# Mutating a nanobody against UPF0102 protein F3059_09285

The target is the bacterial UPF0102 protein F3059_09285: MADHNELGEKGEEIALQHLEKNGFEILDTNWRFGKDEIDIIARKSDELIIVEVKTRINEYFGDPEEFVSTGKQKRLIKAANAYIEEKDLDLETRFDVIAIILNSKYQKINHIEEAFGPQW

The starting nanobody, numbered sequentially along its chain, is: QVQLVESGGGVVQPGRSLRLSCAASGFTFSRYIMGWYRQAPGKQRELVASITSSGKFTNYADSVKGRFTISRDNSKNTMYLQMNSLKPEDTAVYYCAKLRFVLGPGADYWGQGTQVTVSS

Computed backbone of the complex, before any changes:
């Protein structure tokens, strides 16, 4: 059985290829802010796209909220703000999830655009 | 130049309904989070409702939950606020606003406003 690091690394590679194939410009990967990490940061059509990649062996994926907890959402928003400030960007931000099922039989990609919104 | 033009305000009796519209121009409407603010006499402007760029997620102030519905039509660059079961406490100038995801609930731009008065 592949360990979770190998599965996650393969999933991130699949997500990168998917994004590039669909016209996204990859800006950064595994970008760290304190204890937090953004898996993929991309740009398309004057939007900054913050991508969380989730990779599983089994086919069950629930609602997008089940992939990214409310606490993780807040941390990703904070990290995205730090990235925008560091890079002096003038782009509106969108948060996507790429859910990947990867096992010995097949590979499925579910790209959930705008997976969560701001909570105010 | 960003322009936000509100319409649909008026004087109505308690319990009645109004529908506000916001016509947007000078930016790519479909890329931005939009919201409605209101300002009652002698009070600070408050966020009433917000809607994500796709319309997928909405948020409401507690005082209007269940009575107000925010929506948008990206093909027409227009946002709406359906206001049902109006109360005298809803009397205010209502403003359409362009919001930012990363900086929190603050508005970048808002219009001149439309007056809503709820009284017998």

All structures and changes in binding here are computed predictions, not measurements.

## R31P, I33P and K56H

Would you expect R31P, I33P and K56H to help this binder engage the target?

No, they should hinder it greatly. In the parent sequence, meaning the best design so far, the binder's CDR1 loop places Arg31 against target Ser45 and Glu47, and Ile33 against target Pro118 and Trp120. Lys56 in its CDR2 loop hydrogen-bonds to the backbone of target Glu114. The variant has no reliable pose. Two prolines may distort CDR1, but their effect cannot be separated from that of K56H.

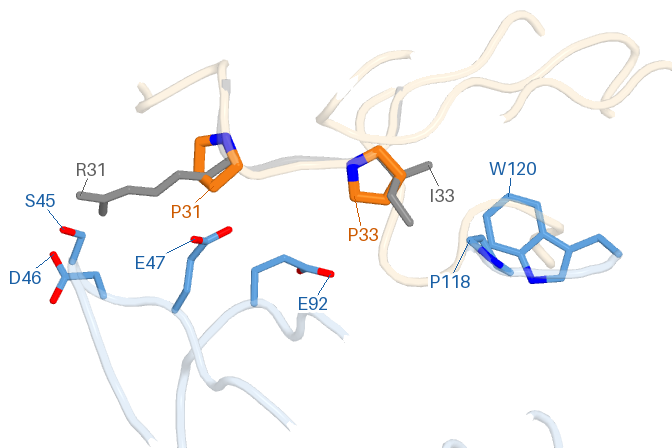
R31P and I33P are overlaid on the parent pose near target Ser45, Glu47, Pro118 and Trp120, with old side chains gray, new ones orange and target residues blue. These views use one predicted model apiece and draw its polar contacts as dashes; the description keeps to bonds found in a majority of the models.

## N59E

What happens to binding if we go with N59E?

Predicted binding is roughly unchanged, so the parent sequence stays. Binder Asn59 in CDR2 hydrogen-bonds to the backbone of target Pro118, whereas glutamate rests against target Trp120. One contact may make up for the other.

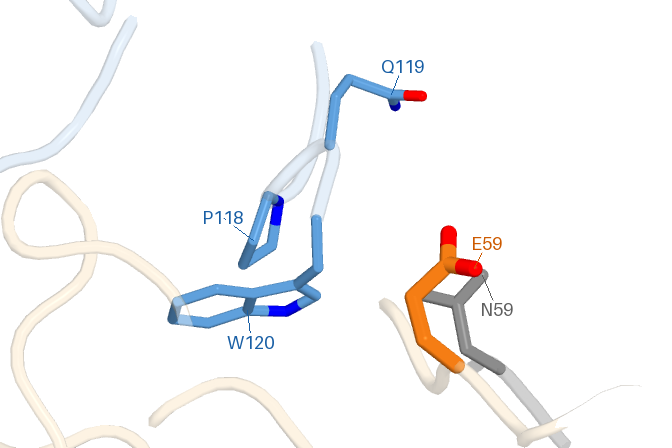
N59E is shown with target Pro118, Gln119 and Trp120.

## R31W and F101Q

Do R31W and F101Q weaken or strengthen binding?

They weaken it sharply in the model. Phe101, in the binder's CDR3 loop, lies against target Ile77, Phe95, Gly117 and Pro118, a largely nonpolar patch that polar glutamine probably suits poorly. Tryptophan also replaces the arginine that bonds to target Ser45, and with no dependable pose, neither mutation can be singled out.

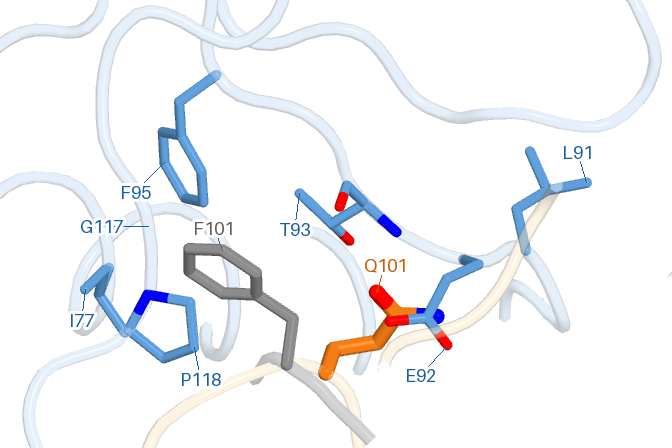
F101Q is overlaid on the parent pose near target Ile77, Phe95 and Pro118.

## S54T and F101N

Is the variant with S54T and F101N a gain or a loss for binding?

It is a predicted loss. Binder Thr54 in CDR2 still hydrogen-bonds to target Glu114, but lacks the backbone bond that serine makes. Binder Asn101 touches and bonds to target Glu92 while giving up the nonpolar patch, which plausibly costs more than the polar contact returns.

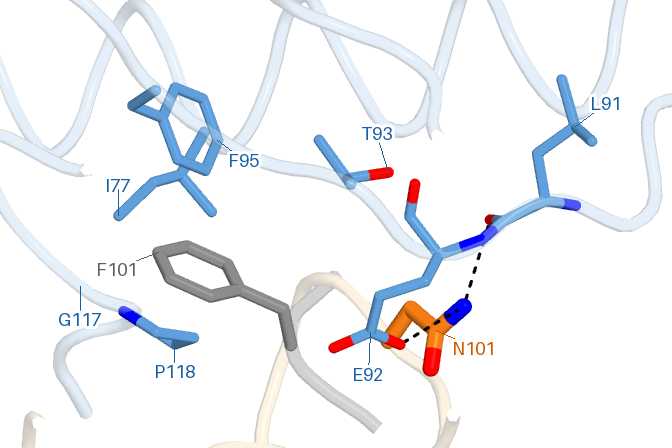
F101N is shown with target Ile77, Glu92, Phe95 and Pro118.

## S50I, S53K and N59W

If the parent sequence acquires S50I, S53K and N59W, which way does binding move?

Downward, the model suggests. In the binder's CDR2, Ser53 only grazes target Glu114, whereas Lys53 forms a salt bridge with target Glu47 and bonds to the backbone of target Thr93. Binder Ile50 stays on target Trp120, but Trp59 merely brushes it and loses asparagine's bond to target Pro118. Binder Leu47 also leaves that tryptophan, so disturbed packing may outweigh the new charge pair.

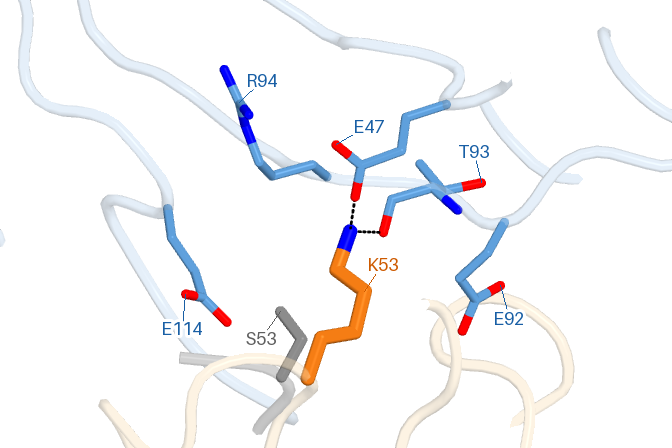
S53K is shown with target Glu47, Thr93 and Glu114.

## K56R and F101W

Do K56R and F101W give better affinity than the parent sequence has?

No, predicted affinity is poorer. Arginine preserves the positive charge near target Glu114, and tryptophan keeps an aromatic ring for the nonpolar patch. The larger ring may fit badly, but the pose is too uncertain to tell.

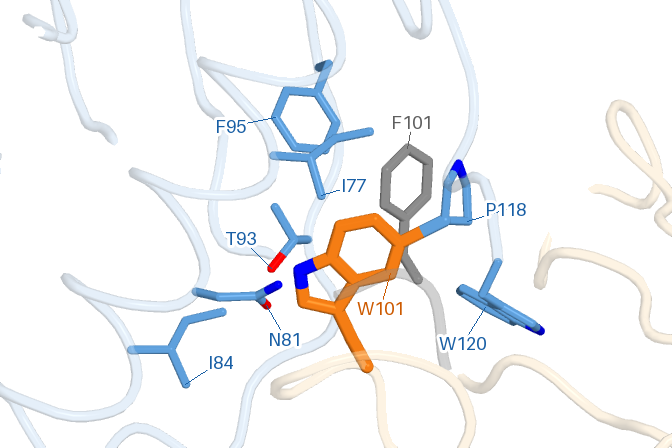
F101W is shown with target Ile77, Asn81, Phe95 and Pro118.

## S53R, K56N and F57A

Would you expect S53R, K56N and F57A to improve engagement?

No, they should hinder it severely. Binder Phe57 in CDR2 covers target Ala115, Phe116 and Gly117, a stretch that alanine is probably too small to span. The binder also loses the lysine that bonds to target Glu114 and gains bulk at position 53. No trustworthy pose shows which matters most.

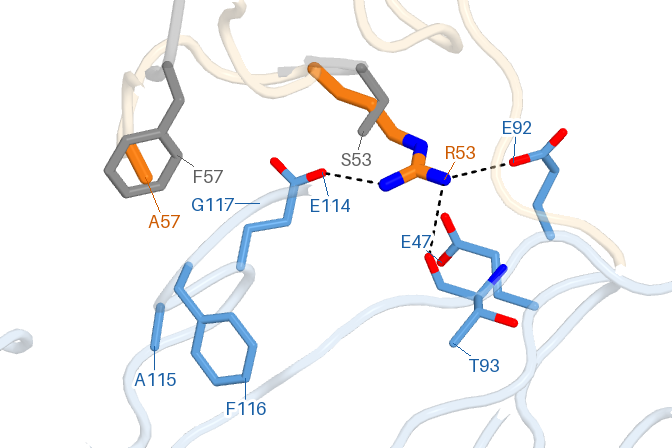
S53R and F57A are shown with target Glu47, Glu114, Phe116 and Gly117.

## R31G, Y32D and F101R

What happens to binding with R31G, Y32D and F101R?

It gets much weaker in the prediction, and the new contacts are unresolved. Binder Tyr32 in CDR1 leans on target Glu92, which could repel an aspartate. Glycine removes the side chain beside target Ser45, while arginine brings a charge to the nonpolar patch, so all three may contribute.

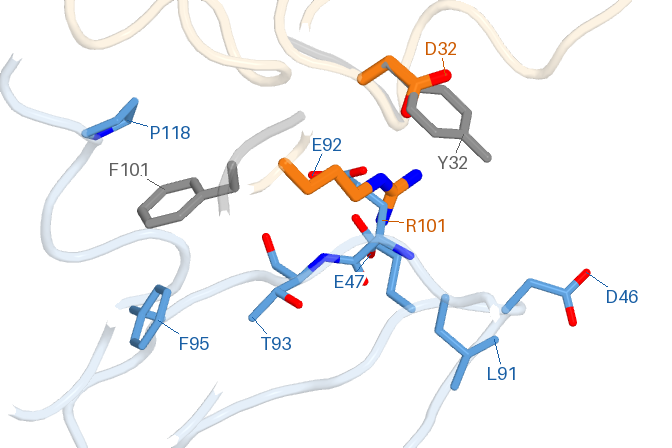
F101R and Y32D are overlaid on the parent pose near target Glu92, Phe95 and Pro118.

## K56W

Does K56W weaken or strengthen binding?

It greatly weakens computed binding on its own. Binder Lys56 donates a hydrogen bond to the backbone of target Glu114, in an acidic stretch. The variant cannot be placed reliably, but a rigid, uncharged ring seems a poor substitute for a flexible, positive side chain here.

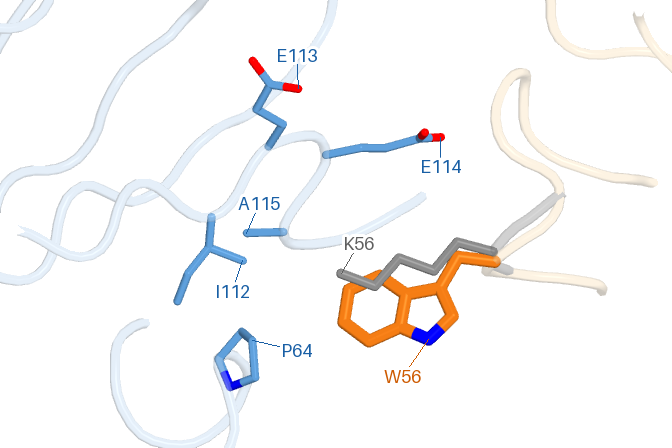
K56W is overlaid on the parent pose near target Glu113, Glu114 and Ala115.

## R31S, F57Y and F101L

Do R31S, F57Y and F101L amount to a gain or a loss?

Seemingly a loss, with a shift in the modelled pose. Binder Tyr57 adds hydrogen bonds to the backbone of target Glu114 and Ala115, but Ser31 loses arginine's hold on target Ser45. Binder Leu101 sits on the target helix at Asn81, Ile84 and Glu85, away from target Phe95. The new bonds apparently fail to offset the lost packing.

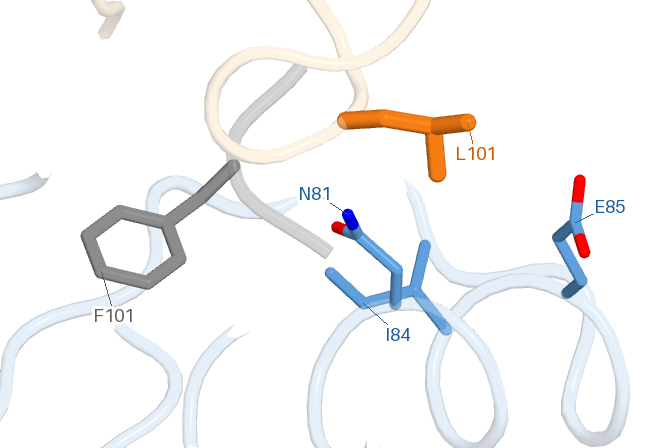
F101L is shown near target Asn81, Ile84 and Glu85, with the parent binder overlaid on the new pose.

## S54Y and P105V

Suppose the parent sequence takes on S54Y and P105V: where does binding go?

Downward, by prediction. Binder Ser54 bonds to target Glu114 and Pro105 in CDR3 rests on target Trp120, yet neither replacement keeps a lasting contact. Binder Thr52 also loses its bond to that glutamate, suggesting that tyrosine disrupts a cluster of small hydroxyl groups.

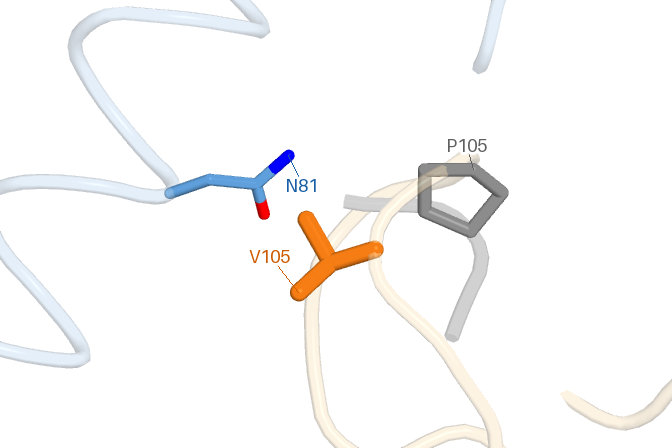
P105V is shown with target Asn81, with the parent binder overlaid on the new pose.

## I33V

Does I33V give this binder better affinity?

No, predicted affinity is about equal, and the mutation is not kept. Binder Ile33 touches target Pro118 and Trp120, while the shorter valine reaches only the tryptophan. That small loss of nonpolar contact appears tolerable.

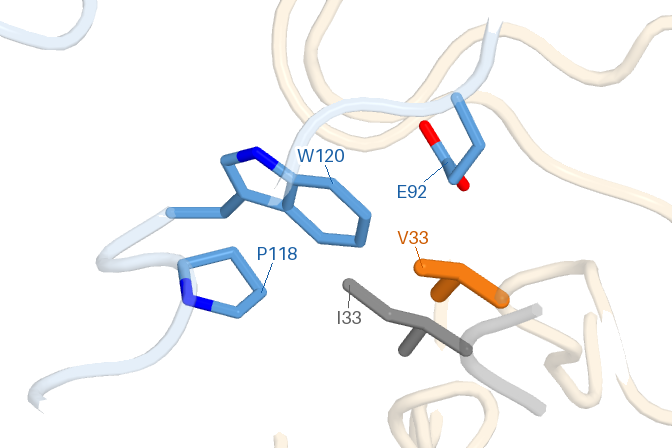
I33V is shown with target Glu92, Pro118 and Trp120.

## Y32N, F57Y and F101L

Should Y32N, F57Y and F101L help the binder engage?

No, they are expected to hinder it badly. The binder loses the aromatic rings facing target Glu92 and the nonpolar patch, and gains a hydroxyl on the ring near target Phe116. Reduced packing is a possible cause, though the pose is too doubtful to confirm it.

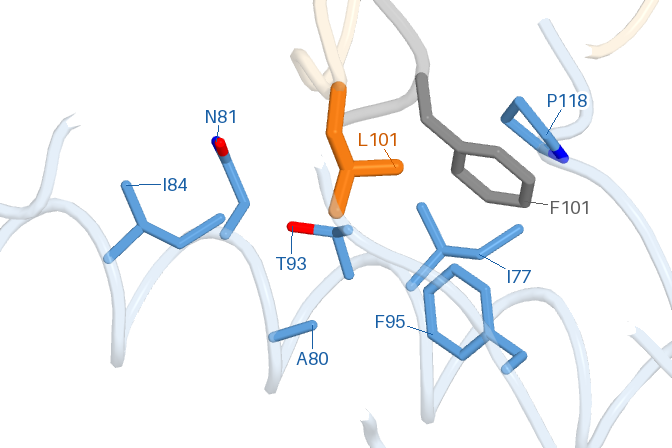
F101L is shown with target Ile77, Ile84, Phe95 and Pro118.

## F57V and F101Y

What becomes of binding if we choose F57V and F101Y?

Modelled binding gets far weaker, with no settled pose. Valine offers less surface than phenylalanine to target Ala115, Phe116 and Gly117, and tyrosine may bury a hydroxyl in the nonpolar patch. Either could be responsible.

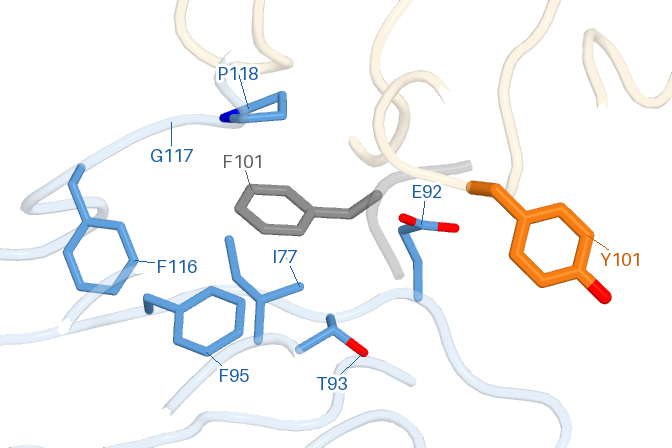
F101Y is overlaid on the parent pose near target Ile77, Phe95, Gly117 and Pro118.

## F57Y, L99I and F101L

Do F57Y, L99I and F101L weaken or strengthen binding?

They weaken predicted binding, so the starting design remains the parent sequence. Binder Leu99 in CDR3 touches target Trp120, and isoleucine changes its branching just as both phenylalanines are replaced. Shape may matter even among similar side chains, but the new contacts are too uncertain to explain the result.

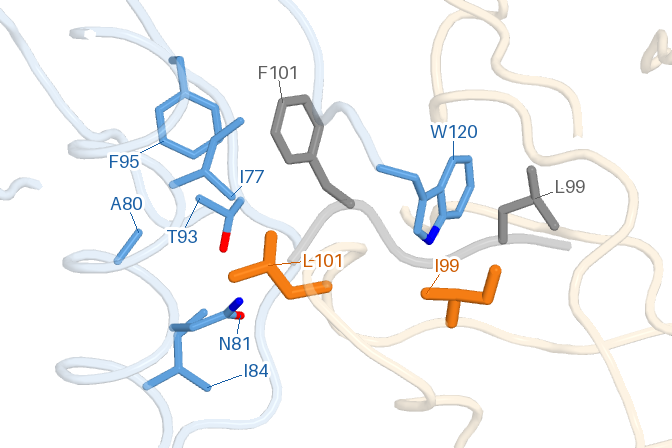
F101L and L99I are shown with target Ile77, Ile84, Phe95 and Trp120.

## S53G

Would you call S53G a gain or a loss?

It is a predicted gain, and S53G joins the parent sequence. Binder Ser53 hardly reaches target Glu114, and glycine makes no lasting contact. Elsewhere, binder Arg100 gains a salt bridge with target Asp90 and a bond to the backbone of target Leu91, while binder Thr52 and Phe57 lose contacts with target Glu114 and Ala115, respectively. The benefit looks indirect: glycine may let CDR2 relax and the binder settle differently.

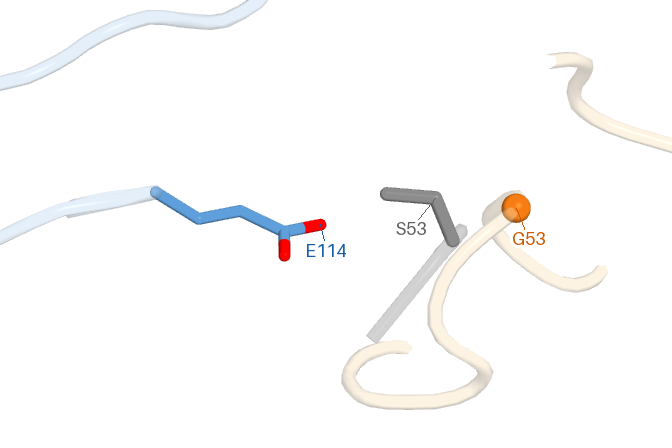
S53G is shown with target Glu114.

## Y32S, I33Y and V102L

If the parent sequence now acquires Y32S, I33Y and V102L, which way does binding move?

Steeply upward in the model, and all three are carried forward. Binder Val102 in CDR3 touches target Ile77, Asn81, Thr93 and Phe95. Leucine keeps these, adds target Ala80, Ile84 and Pro118, and bonds through its backbone to Asn81, so it probably fills the patch more fully.

Binder Ser32 only skims target Glu92, but Tyr33 now lies against it, keeping target Pro118 and leaving Trp120. The pose shifts, giving binder Gly53 a backbone bond to target Glu92 and costing binder Arg100 its recent contacts. The credit belongs to the three mutations together.

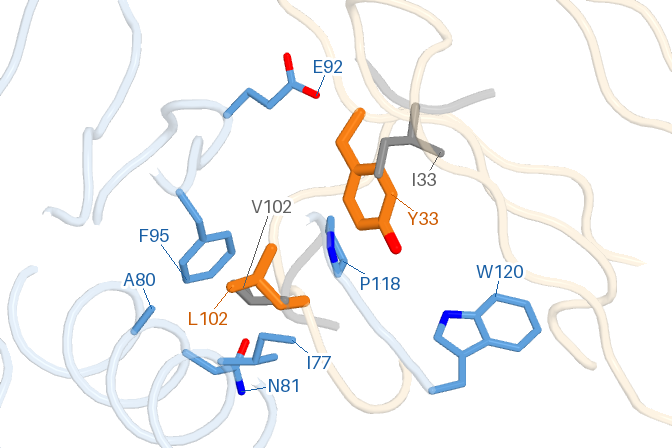
V102L and I33Y are shown with target Ile77, Asn81, Glu92, Phe95 and Pro118.

## K56R and G104P

Do K56R and G104P give better affinity than the parent sequence has?

Yes, predicted affinity is better, and both are kept. Like lysine, binder Arg56 rests on target Glu114 and bonds to its backbone. Position 104 in CDR3 has no stable contact as glycine or proline, though proline may stiffen the loop. Binder Ser50 gains a hydrogen bond to target Trp120 and binder Pro105 settles against it, while binder Asn59 loses its bonds to the nearby target backbone. Neither mutation's share is isolated.

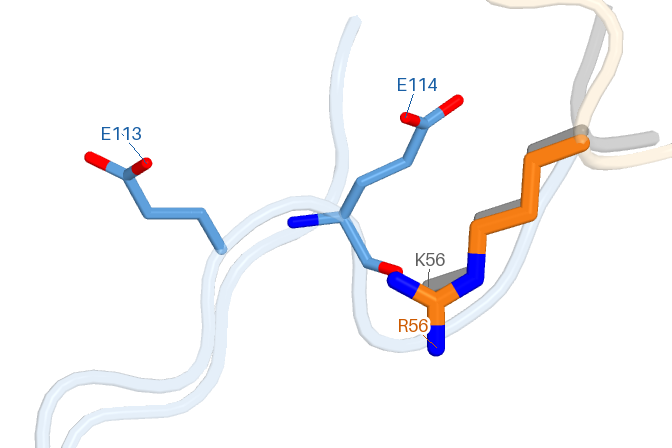
K56R is shown with target Glu113 and Glu114.

## Y33M

Would you expect Y33M to help this binder engage the target?

No, it should hinder engagement greatly, so tyrosine stays. Binder Met33 still touches target Pro118, but trades packing against target Glu92 for a backbone hydrogen bond, and binder Ser32 loses its own bond to that glutamate. The broad ring may brace CDR1 in this pose, although such modest contact changes only partly explain so large a drop.

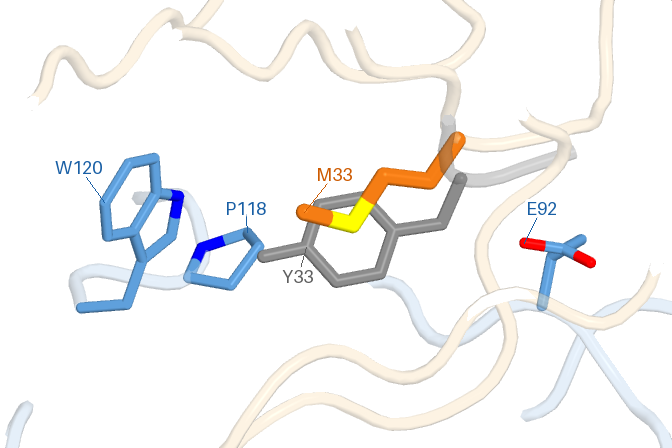
Y33M is shown with target Glu92, Pro118 and Trp120.

## The resulting design

The best design carries Y32S, I33Y, S53G, K56R, V102L and G104P. Its interface is modelled with confidence, and it is predicted to bind far better than the start.

Its sequence is: QVQLVESGGGVVQPGRSLRLSCAASGFTFSRSYMGWYRQAPGKQRELVASITGSGRFTNYADSVKGRFTISRDNSKNTMYLQMNSLKPEDTAVYYCAKLRFLLPPGADYWGQGTQVTVSS

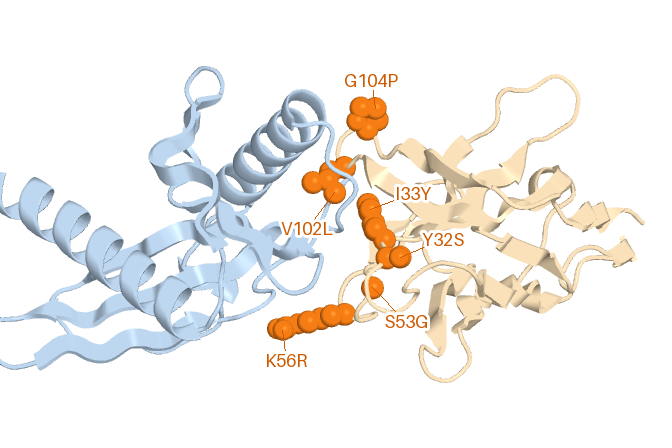
The whole final complex shows the target in pale blue and the binder in pale orange, with side chains that differ from the start as orange spheres.

## What does this target want from a binder?

The predictions favor a hydrophobic CDR3 tip on the surface formed by target Ile77, Ala80, Ile84, Phe95 and Pro118. Binder Leu102 fills that role in the final pose, with Phe101 alongside on target Ile84 and Glu85. Every variant replacing Phe101 fares worse, though always in company with other mutations.

They also favor hydrogen bond donors and positive charges at the target's acidic loops. Target Glu92 meets the ring of binder Tyr33 and the backbones of the small Ser32 and Gly53. Target Glu114 takes a small hydroxyl at binder position 54 and a long, positive side chain at 56, with binder Phe57 covering the adjoining stretch. Binder Lys98 and Arg100 pair with target Asp90 and Asp88, respectively. Near the target's end, Trp120 is cradled by binder Leu47, Ser50, Asn59, Ala61 and Pro105.

The clearest things to avoid are tryptophan at binder position 56 and, in the final setting, methionine at 33. Combined mutations also argue, less directly, against prolines in CDR1, polar residues at 101, small ones at 57 and bulky ones at 53 or 54. An added salt bridge or hydrogen bond does not ensure better predicted binding when existing packing is lost along with it.